The target is a TraR/DksA family transcriptional regulator from Microcella.

Target sequence: MSNERDEHGAADALARRRAEAAARVEQMRHELRAVQSARSTNSDDDEHDPEGATMSQAWSQVSGVLDSAVRELDELDTALERVATGDYGICRRCGRAIDPARLDARPGAALCIDCARLAG

Starting nanobody, numbered sequentially along the chain: QVQLQESGGGLVQAGGSLRLSCAASGYTFSDSVMGWYRQAPGKEREFVAAINGLGDTNYADSVKGRFTISRDNAKNTVYLQMNSLKPEDTAVYYCAAQPYRRGGIMYWGQGTQVTVSS

A model of the two together, with the target as the first chain:
Amino acid sequence: MSNERDEHGAADALARRRAEAAARVEQMRHELRAVQSARSTNSDDDEHDPEGATMSQAWSQVSGVLDSAVRELDELDTALERVATGDYGICRRCGRAIDPARLDARPGAALCIDCARLAG
Amino acid sequence: QVQLQESGGGLVQAGGSLRLSCAASGYTFSDSVMGWYRQAPGKEREFVAAINGLGDTNYADSVKGRFTISRDNAKNTVYLQMNSLKPEDTAVYYCAAQPYRRGGIMYWGQGTQVTVSS
């Protein structure tokens, strides 16, 4: 009874996190396109920034945030599938509960931290 | 320790092609922007191309349509295919890595010479 309620509540929380991550992905893709458009401007200012560092740094920073958001979205999709199959929060190797802090950081975790270290 | 090793440079006639490679180690390659920069004699180093971990690319206007950057995450390698080469492409080409989790620090290879004769 309480386990089924906990899984339902977890699914709702995961779905809300997924919606937020998906929105961040969309926002960061928009930002990436905007930075790319600015970089296509031919300008004498390129001689004052010889490595293109300012424009390249902006593109790289947005890329990192976008990559992080895509990874979080993938983790949340994996977690939602495990809720649906009844596997969420259960280590597939040892059968023990996965620490809530680990699930908060890595929703898609299939292994507890100890078993993850053994797998390498 | 991040290590980057370029290869594939050389002497080529104008209009020719070259493919540069850069093998990377010492960090999680897929979690990085990889890029190519170049420095011609008497000039400052300039951006050529970049590719992020998701495969999005960016190019300097001077190379668009002639150069293609790509990456192979299984081989920890980034490539630069250079077609329709011009004498002004003559430079030392540097591989660059910007791992996402290293505070935006840019790591550099030692460079490979590309010389395009007229």

All structures and binding changes here are computational predictions, not experimental observations.

## Step 1: positions 51 and 54

The starting nanobody, our first template, takes I to R at position 51 and L to R at position 54, both in CDR2. I51 grazes target W59, while L54 lies against target L66, D67 and V70.

This binder is predicted to bind far more weakly than the template, which stays. No reliable pose emerges. Arginine may be a poor match for the largely nonpolar patch under position 54.

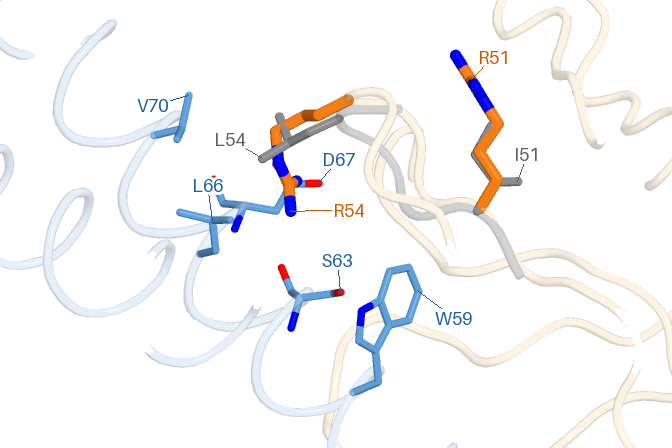
Binder replacements L54R and I51R laid onto the template's pose near target W59, L66, D67 and V70, with old side chains gray, new ones orange and target residues blue. Throughout, dashed lines are the polar contacts of just the one model drawn; the text follows the consensus of the predictions, so the two can differ.

## Step 2: positions 53 and 54

The replacements are G to S at position 53, which only skims target D67, and L to G at position 54, over target L66, D67 and V70.

Predicted affinity is lower, and the template stands. The variant cannot be placed confidently, but glycine would leave no side chain to cover L66 and V70.

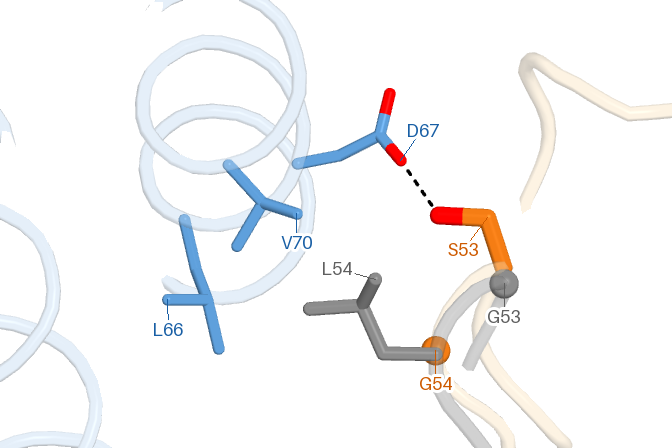
Binder replacements L54G and G53S near target L66, D67 and V70.

## Step 3: positions 33 and 53

V to I at position 33, in CDR1, joins G to S at position 53. V33 rests on target W59 and S60; G53 brushes target D67.

Modelled binding holds roughly steady, so neither is adopted. In a shifted pose, S53 hydrogen-bonds to target D67 and binder D61 to target S43. However, I33 loses target W59, binder L54 leaves target D67, and binder Y100 leaves target S63. Gains and losses may cancel.

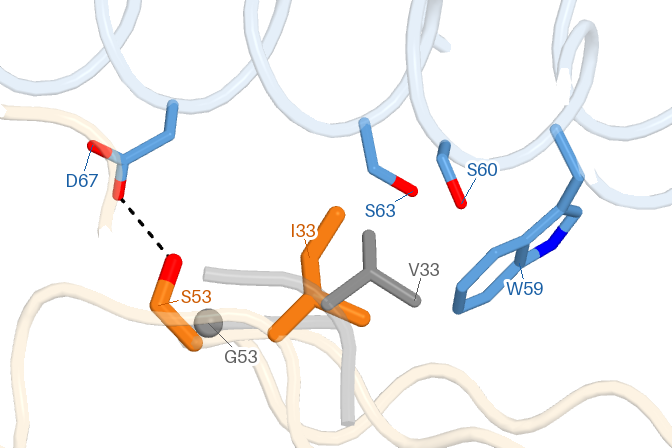
Binder replacements V33I and G53S near target W59, S60, S63 and D67.

## Step 4: positions 33 and 52

This step pairs V to I at position 33 with N to D at position 52. Both old residues touch target W59, and N52 also hydrogen-bonds to target S63.

The variant is expected to bind much more weakly and is dropped, with no dependable pose. Since I33 was tolerated in step 3, suspicion falls on D52, which removes a hydrogen-bond donor and puts a charge beside the tryptophan.

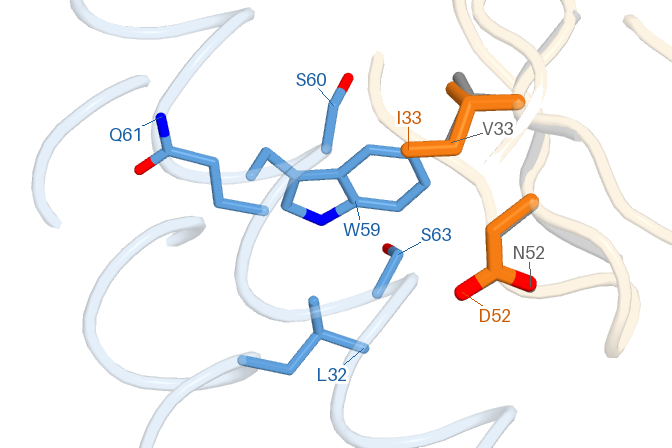
Binder replacements N52D and V33I laid onto the template's pose near target W59, S60 and S63.

## Step 5: positions 33 and 100

V to I at position 33, over target W59 and S60, comes with Y to F at position 100. Y100, in CDR3, lies along target S63, G64 and D67.

Computed affinity falls below the template's, and both are discarded. F100 keeps those contacts and I33 adds target M55 and S63. Elsewhere, binder Y37 loses its hydrogen bond to target S56, binder E44 leaves target P50, and binder L54 leaves target D67. The larger residue 33 or the missing hydroxyl may subtly alter the fit.

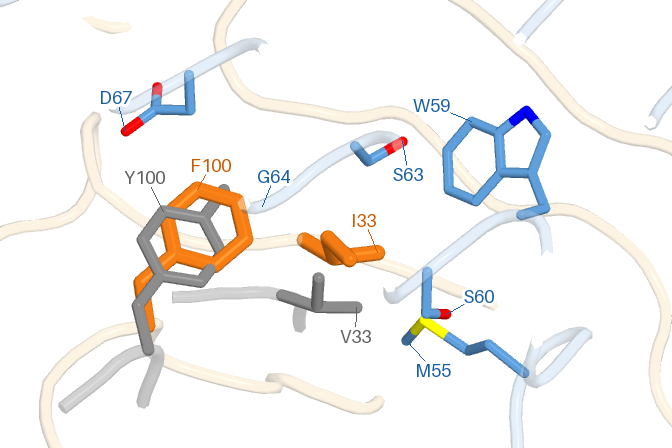
Binder replacements Y100F and V33I near target M55, W59, S60, S63, G64 and D67.

## Step 6: positions 33, 53, 99 and 105

V to I at position 33 and G to S at position 53 return, with P to D at position 99 and I to P at position 105. The first two sit by target W59 and D67 respectively; the CDR3 pair has no stable target contact.

Predicted binding deteriorates, leaving the template unchanged. S53 again hydrogen-bonds to D67, but the pose moves, and framework residues E44 and F47 lose target P50 and R39. Comparison with step 3 implicates the CDR3 pair, perhaps because relocating a proline reshapes the loop.

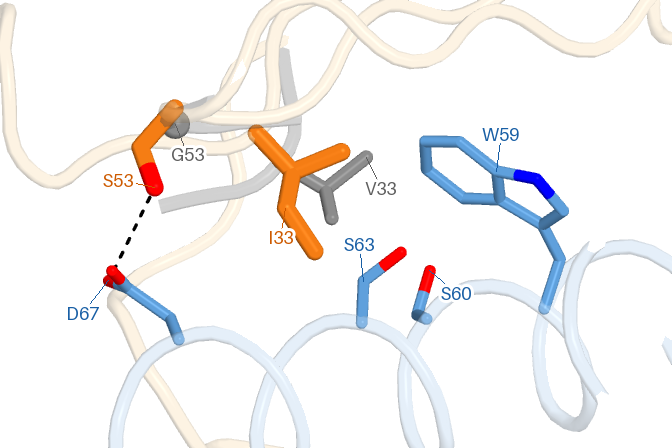
Binder replacements V33I and G53S near target W59, S60, S63 and D67.

## Step 7: positions 51, 58, 98 and 100

The replacements are I to V at position 51, N to D at position 58, Q to D at position 98 and Y to F at position 100. I51 grazes target W59, N58 touches target Q36 and W59, Q98 hydrogen-bonds to target S60, and Y100 covers target S63, G64 and D67.

The model predicts far weaker binding, and the template remains. The pose is uncertain. Burying new carboxylates against uncharged residues could be costly, though no replacement is isolated.

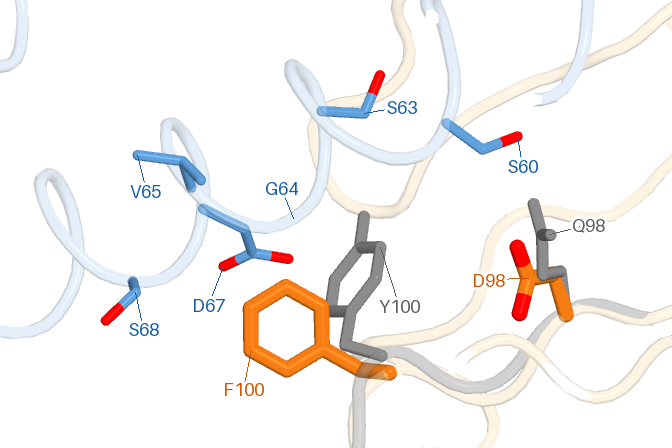
Binder replacements Y100F and Q98D laid onto the template's pose near target S60, S63, G64 and D67.

## Step 8: positions 30, 31, 52 and 53

CDR1 takes S to T at position 30 and D to E at position 31; CDR2 takes N to R at position 52 and G to N at position 53. S30 and G53 skim target D67, D31 forms a salt bridge with target R71, and N52 hydrogen-bonds to target S63.

Predicted affinity is much lower, so none is kept. There is no trustworthy pose, but arginine may be too long for the space asparagine fills between target W59 and S63.

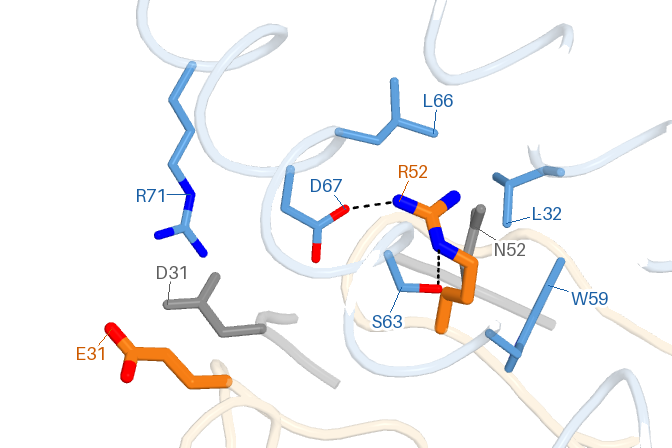
Binder replacements N52R and D31E near target W59, S63, D67 and R71.

## Step 9: positions 33 and 53

V to Q at position 33, against target W59 and S60, accompanies G to L at position 53, beside target D67.

Modelled binding deteriorates sharply and the pair is set aside. No convincing pose forms. The chemistry may be mismatched at both sites, with a polar amide facing the tryptophan and a hydrocarbon facing the aspartate.

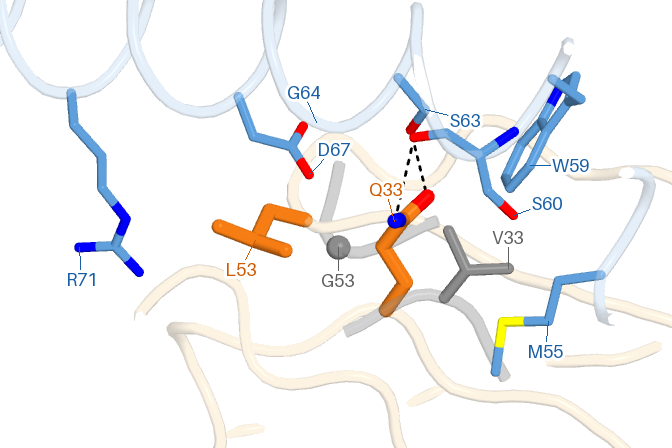
Binder replacements V33Q and G53L near target W59, S60 and D67.

## Step 10: positions 54, 56, 58 and 100

This step makes L to I at position 54, D to V at position 56, N to L at position 58 and Y to L at position 100. The old residues touch, respectively, target L66, D67 and V70; L32; Q36 and W59; and S63, G64 and D67.

This binder is expected to bind more weakly than the template, which is retained. Without a reliable pose, the cause cannot be assigned among these aliphatic replacements.

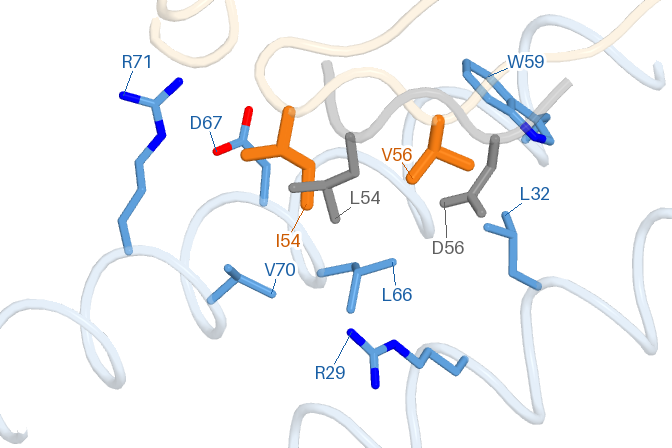
Binder replacements L54I and D56V near target L32, L66, D67 and V70.

## Step 11: positions 30, 50, 53 and 58

The replacements are S to F at position 30, A to I at position 50, G to R at position 53 and N to L at position 58. S30 and G53 hardly reach target D67. A50 and N58 touch target W59, and N58 also meets target Q36.

Predicted affinity is higher, and this variant becomes the template. I50 adds target S56 and L58 adds target M55, both keeping W59. R53 forms a salt bridge with target D67, despite lying near the like-charged target R71, which F30 grazes. Binder E44 and L54 lose target P50 and D67 respectively. Fuller nonpolar packing around W59 and the new charge pair plausibly help, but the credit belongs to the set.

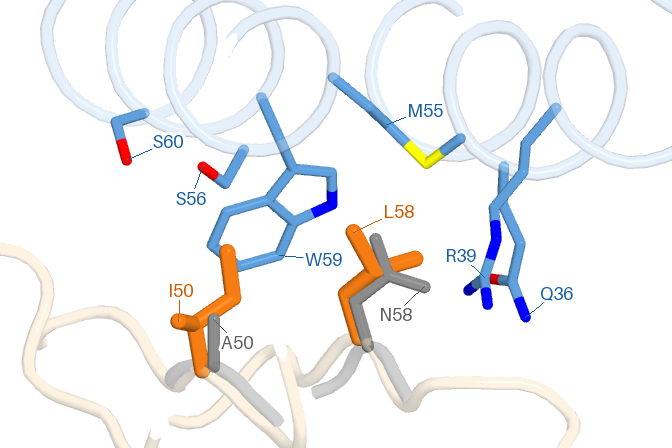
Binder replacements N58L and A50I near target Q36, M55, S56 and W59.

## Step 12: positions 52 and 54

N to F at position 52 is paired with L to W at position 54. N52 touches target W59 and hydrogen-bonds to target S63; L54 covers target L66 and V70.

Computed binding deteriorates greatly, so the step 11 template stays. No confident placement results. The rings may crowd the target helix, and phenylalanine cannot supply the hydrogen bond.

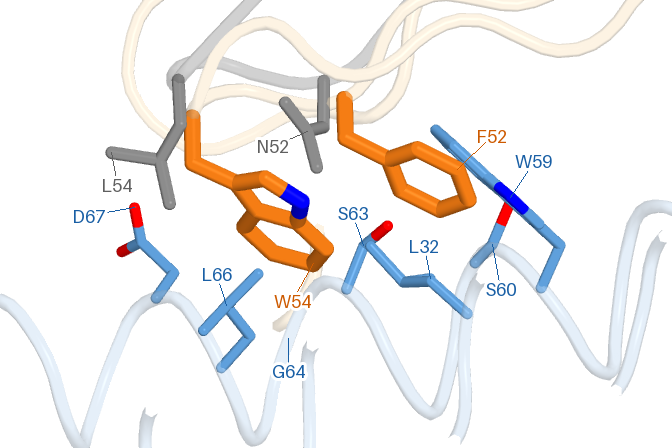
Binder replacements L54W and N52F laid onto the template's pose near target W59, S63 and L66.

## Step 13: positions 31, 33, 50 and 54

This step makes D to S at position 31, V to A at position 33, I to T at position 50 and L to S at position 54. D31 pairs with target R71, V33 and I50 flank target W59, and L54 rests on target L66 and V70.

The variant is predicted to bind more weakly and is not carried forward. S31 has no lasting contact, A33 and T50 keep W59 but lose target S60 and S56 respectively, and S54 only brushes its surroundings. Thinner nonpolar packing is a likely cost.

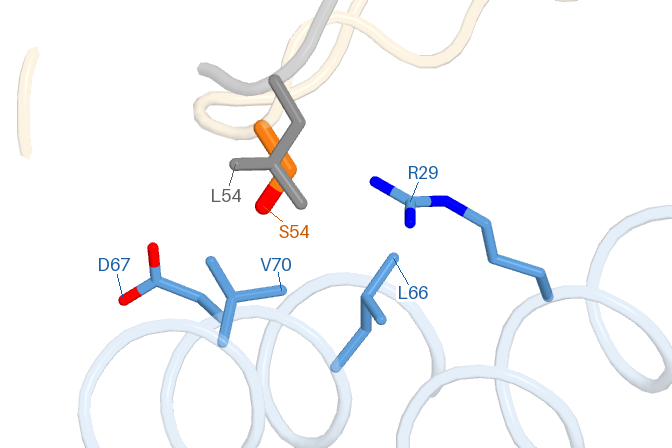
Binder replacement L54S near target R29, L66, D67 and V70.

## Step 14: positions 30 and 31

CDR1 takes F to M at position 30 and D to S at position 31. F30 grazes target R71. D31 forms a salt bridge with R71 but also sits near the negatively charged target D67.

Modelled affinity rises, making this the new template. The M30 backbone hydrogen-bonds to R71, while S31 makes no steady contact. Binder R53 now packs against R71 and binder F47 against target G52, though binder Q98 loses its hydrogen bond to target S60 and binder N52 packs less against target S63. Relief of repulsion from D67 may help offset the lost salt bridge, but S31 also appeared in step 13, so it guarantees no gain.

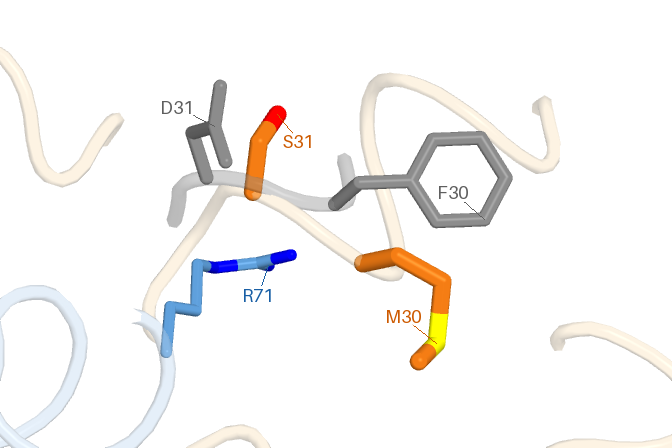
Binder replacements F30M and D31S near target R71.

## Step 15: positions 57 and 58

The replacements are T to W at position 57, which skims target Q36 and W59, and L to K at position 58, which sits against target Q36, M55 and W59.

Predicted binding deteriorates markedly, and the template is kept. Both new residues hydrogen-bond to Q36, but K58 loses M55 and approaches the like-charged target R39. The pose shifts, and binder F47 and I50 leave target S56. Repulsion and lost packing probably outweigh the new bonds.

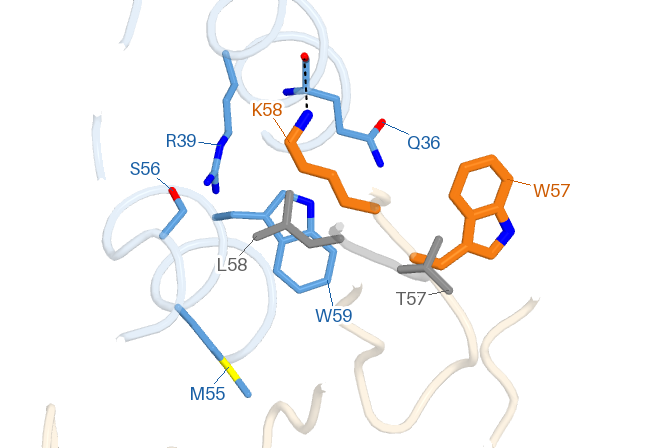
Binder replacements L58K and T57W near target Q36, R39, M55, S56 and W59.

## Step 16: positions 30, 57, 100 and 102

This step makes M to F at position 30, T to V at position 57, Y to Q at position 100 and R to T at position 102. The M30 backbone bonds to target R71, T57 skims target Q36 and W59, and Y100 covers target S63, G64 and D67. R102 has no regular partner.

This binder is expected to bind more weakly than the template and is dropped. F30, Q100 and T102 make no steady contact. New hydrogen bonds, from the V57 backbone to Q36 and from binder Y37 to target S56, apparently cannot compensate for the losses at positions 30 and 100.

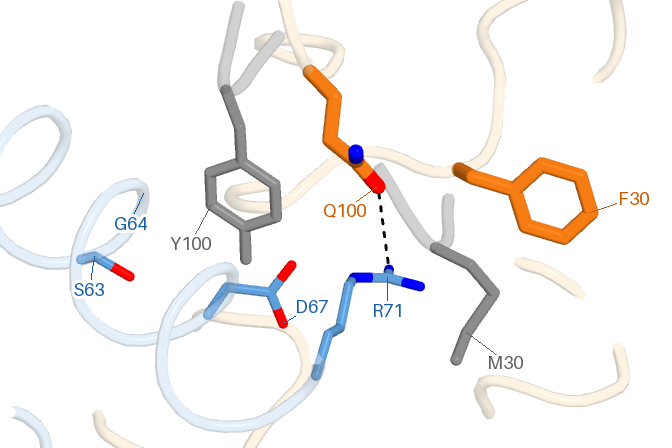
Binder replacements Y100Q and M30F near target S63, G64, D67 and R71.

## Step 17: positions 56 and 100

D to W at position 56 joins Y to K at position 100. In this template, D56 forms a salt bridge with target R29 and touches target L32 and W59. Y100 lies over target S63, G64 and D67.

Computed affinity is far lower, and neither is retained. The pose is unresolved. Tryptophan cannot keep the salt bridge, and lysine, though opposite in charge to D67, lacks tyrosine's flat packing surface.

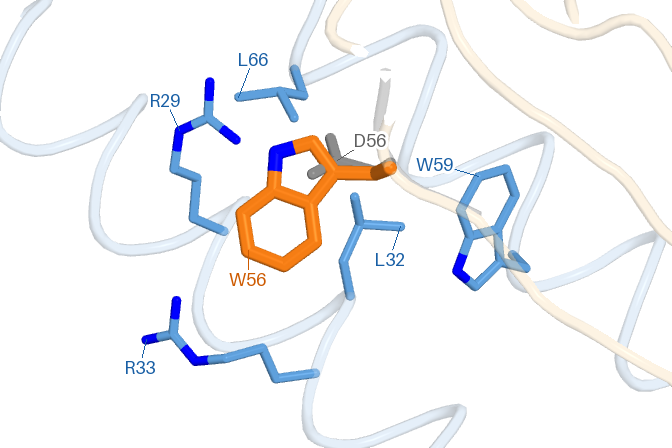
Binder replacement D56W laid onto the template's pose near target R29, L32 and W59.

## Step 18: positions 58 and 102

The replacements are L to T at position 58, against target Q36, M55 and W59, and R to E at position 102, which has no stable target contact.

Modelled binding deteriorates steeply, so the template stands. T58 touches the same residues, E102 touches none consistently, and binder Q98 regains its hydrogen bond to target S60. The contacts do not explain this result; less nonpolar bulk or the charge reversal could contribute.

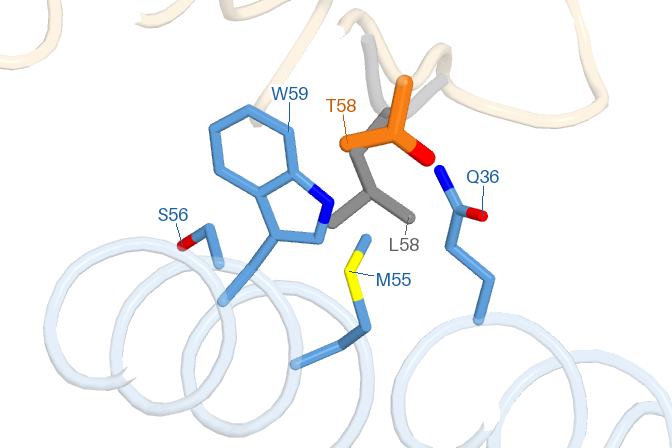
Binder replacement L58T near target Q36, M55, S56 and W59.

## Step 19: positions 56 and 100

D to S at position 56, the partner of target R29, comes with Y to L at position 100, over target S63, G64 and D67.

The variant is predicted to bind far more weakly and is not adopted. No reliable pose is found. As in step 17, the charge pair and aromatic ring go together, so their contributions cannot be separated.

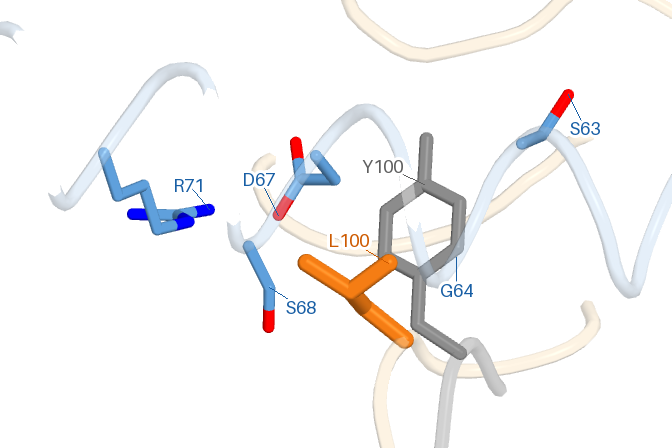
Binder replacement Y100L laid onto the template's pose near target S63, G64 and D67.

## The resulting design

The best design is the step 14 template, which differs from the start by carrying M30, S31, I50, R53 and L58. It is predicted to bind far more strongly than the starting nanobody, with moderate confidence in the interface.

Final sequence: QVQLQESGGGLVQAGGSLRLSCAASGYTFMSSVMGWYRQAPGKEREFVAIINRLGDTLYADSVKGRFTISRDNAKNTVYLQMNSLKPEDTAVYYCAAQPYRRGGIMYWGQGTQVTVSS

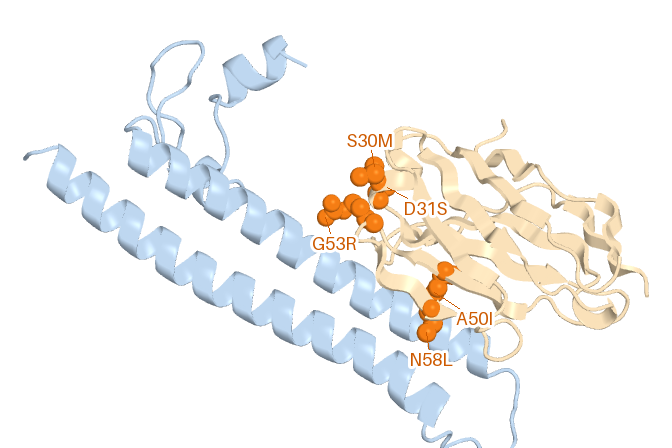
The whole final complex, with the target pale blue, the binder pale orange and side chains that differ from the start as orange spheres.

## What the predictions favor

The site is helical and centers on target W59. The predictions favor surrounding it with aliphatic side chains: binder V33, I50 and L58, the last also reaching target M55. Framework F47 extends this surface over target G52 and S56, while binder L54 covers target L66 and V70.

The favored polar contacts are binder N52 with target S63, binder D56 with target R29, binder R53 with target D67, and the binder's position 30 backbone with target R71. Methionine at position 30 is favored together with a small, neutral residue at 31. Position 100 appears to suit tyrosine, whose ring can lie flat over target G64 and its neighbors.

Every variant altering binder position 52, 54, 56 or 100 has weaker predicted binding, although each carries other replacements too. The predictions argue for keeping those residues, and against trimming the packing around W59, crowding positions 52 and 54 with large side chains, or placing a charge at position 58. Extra hydrogen bonds are unlikely to help when they come at the expense of that packing.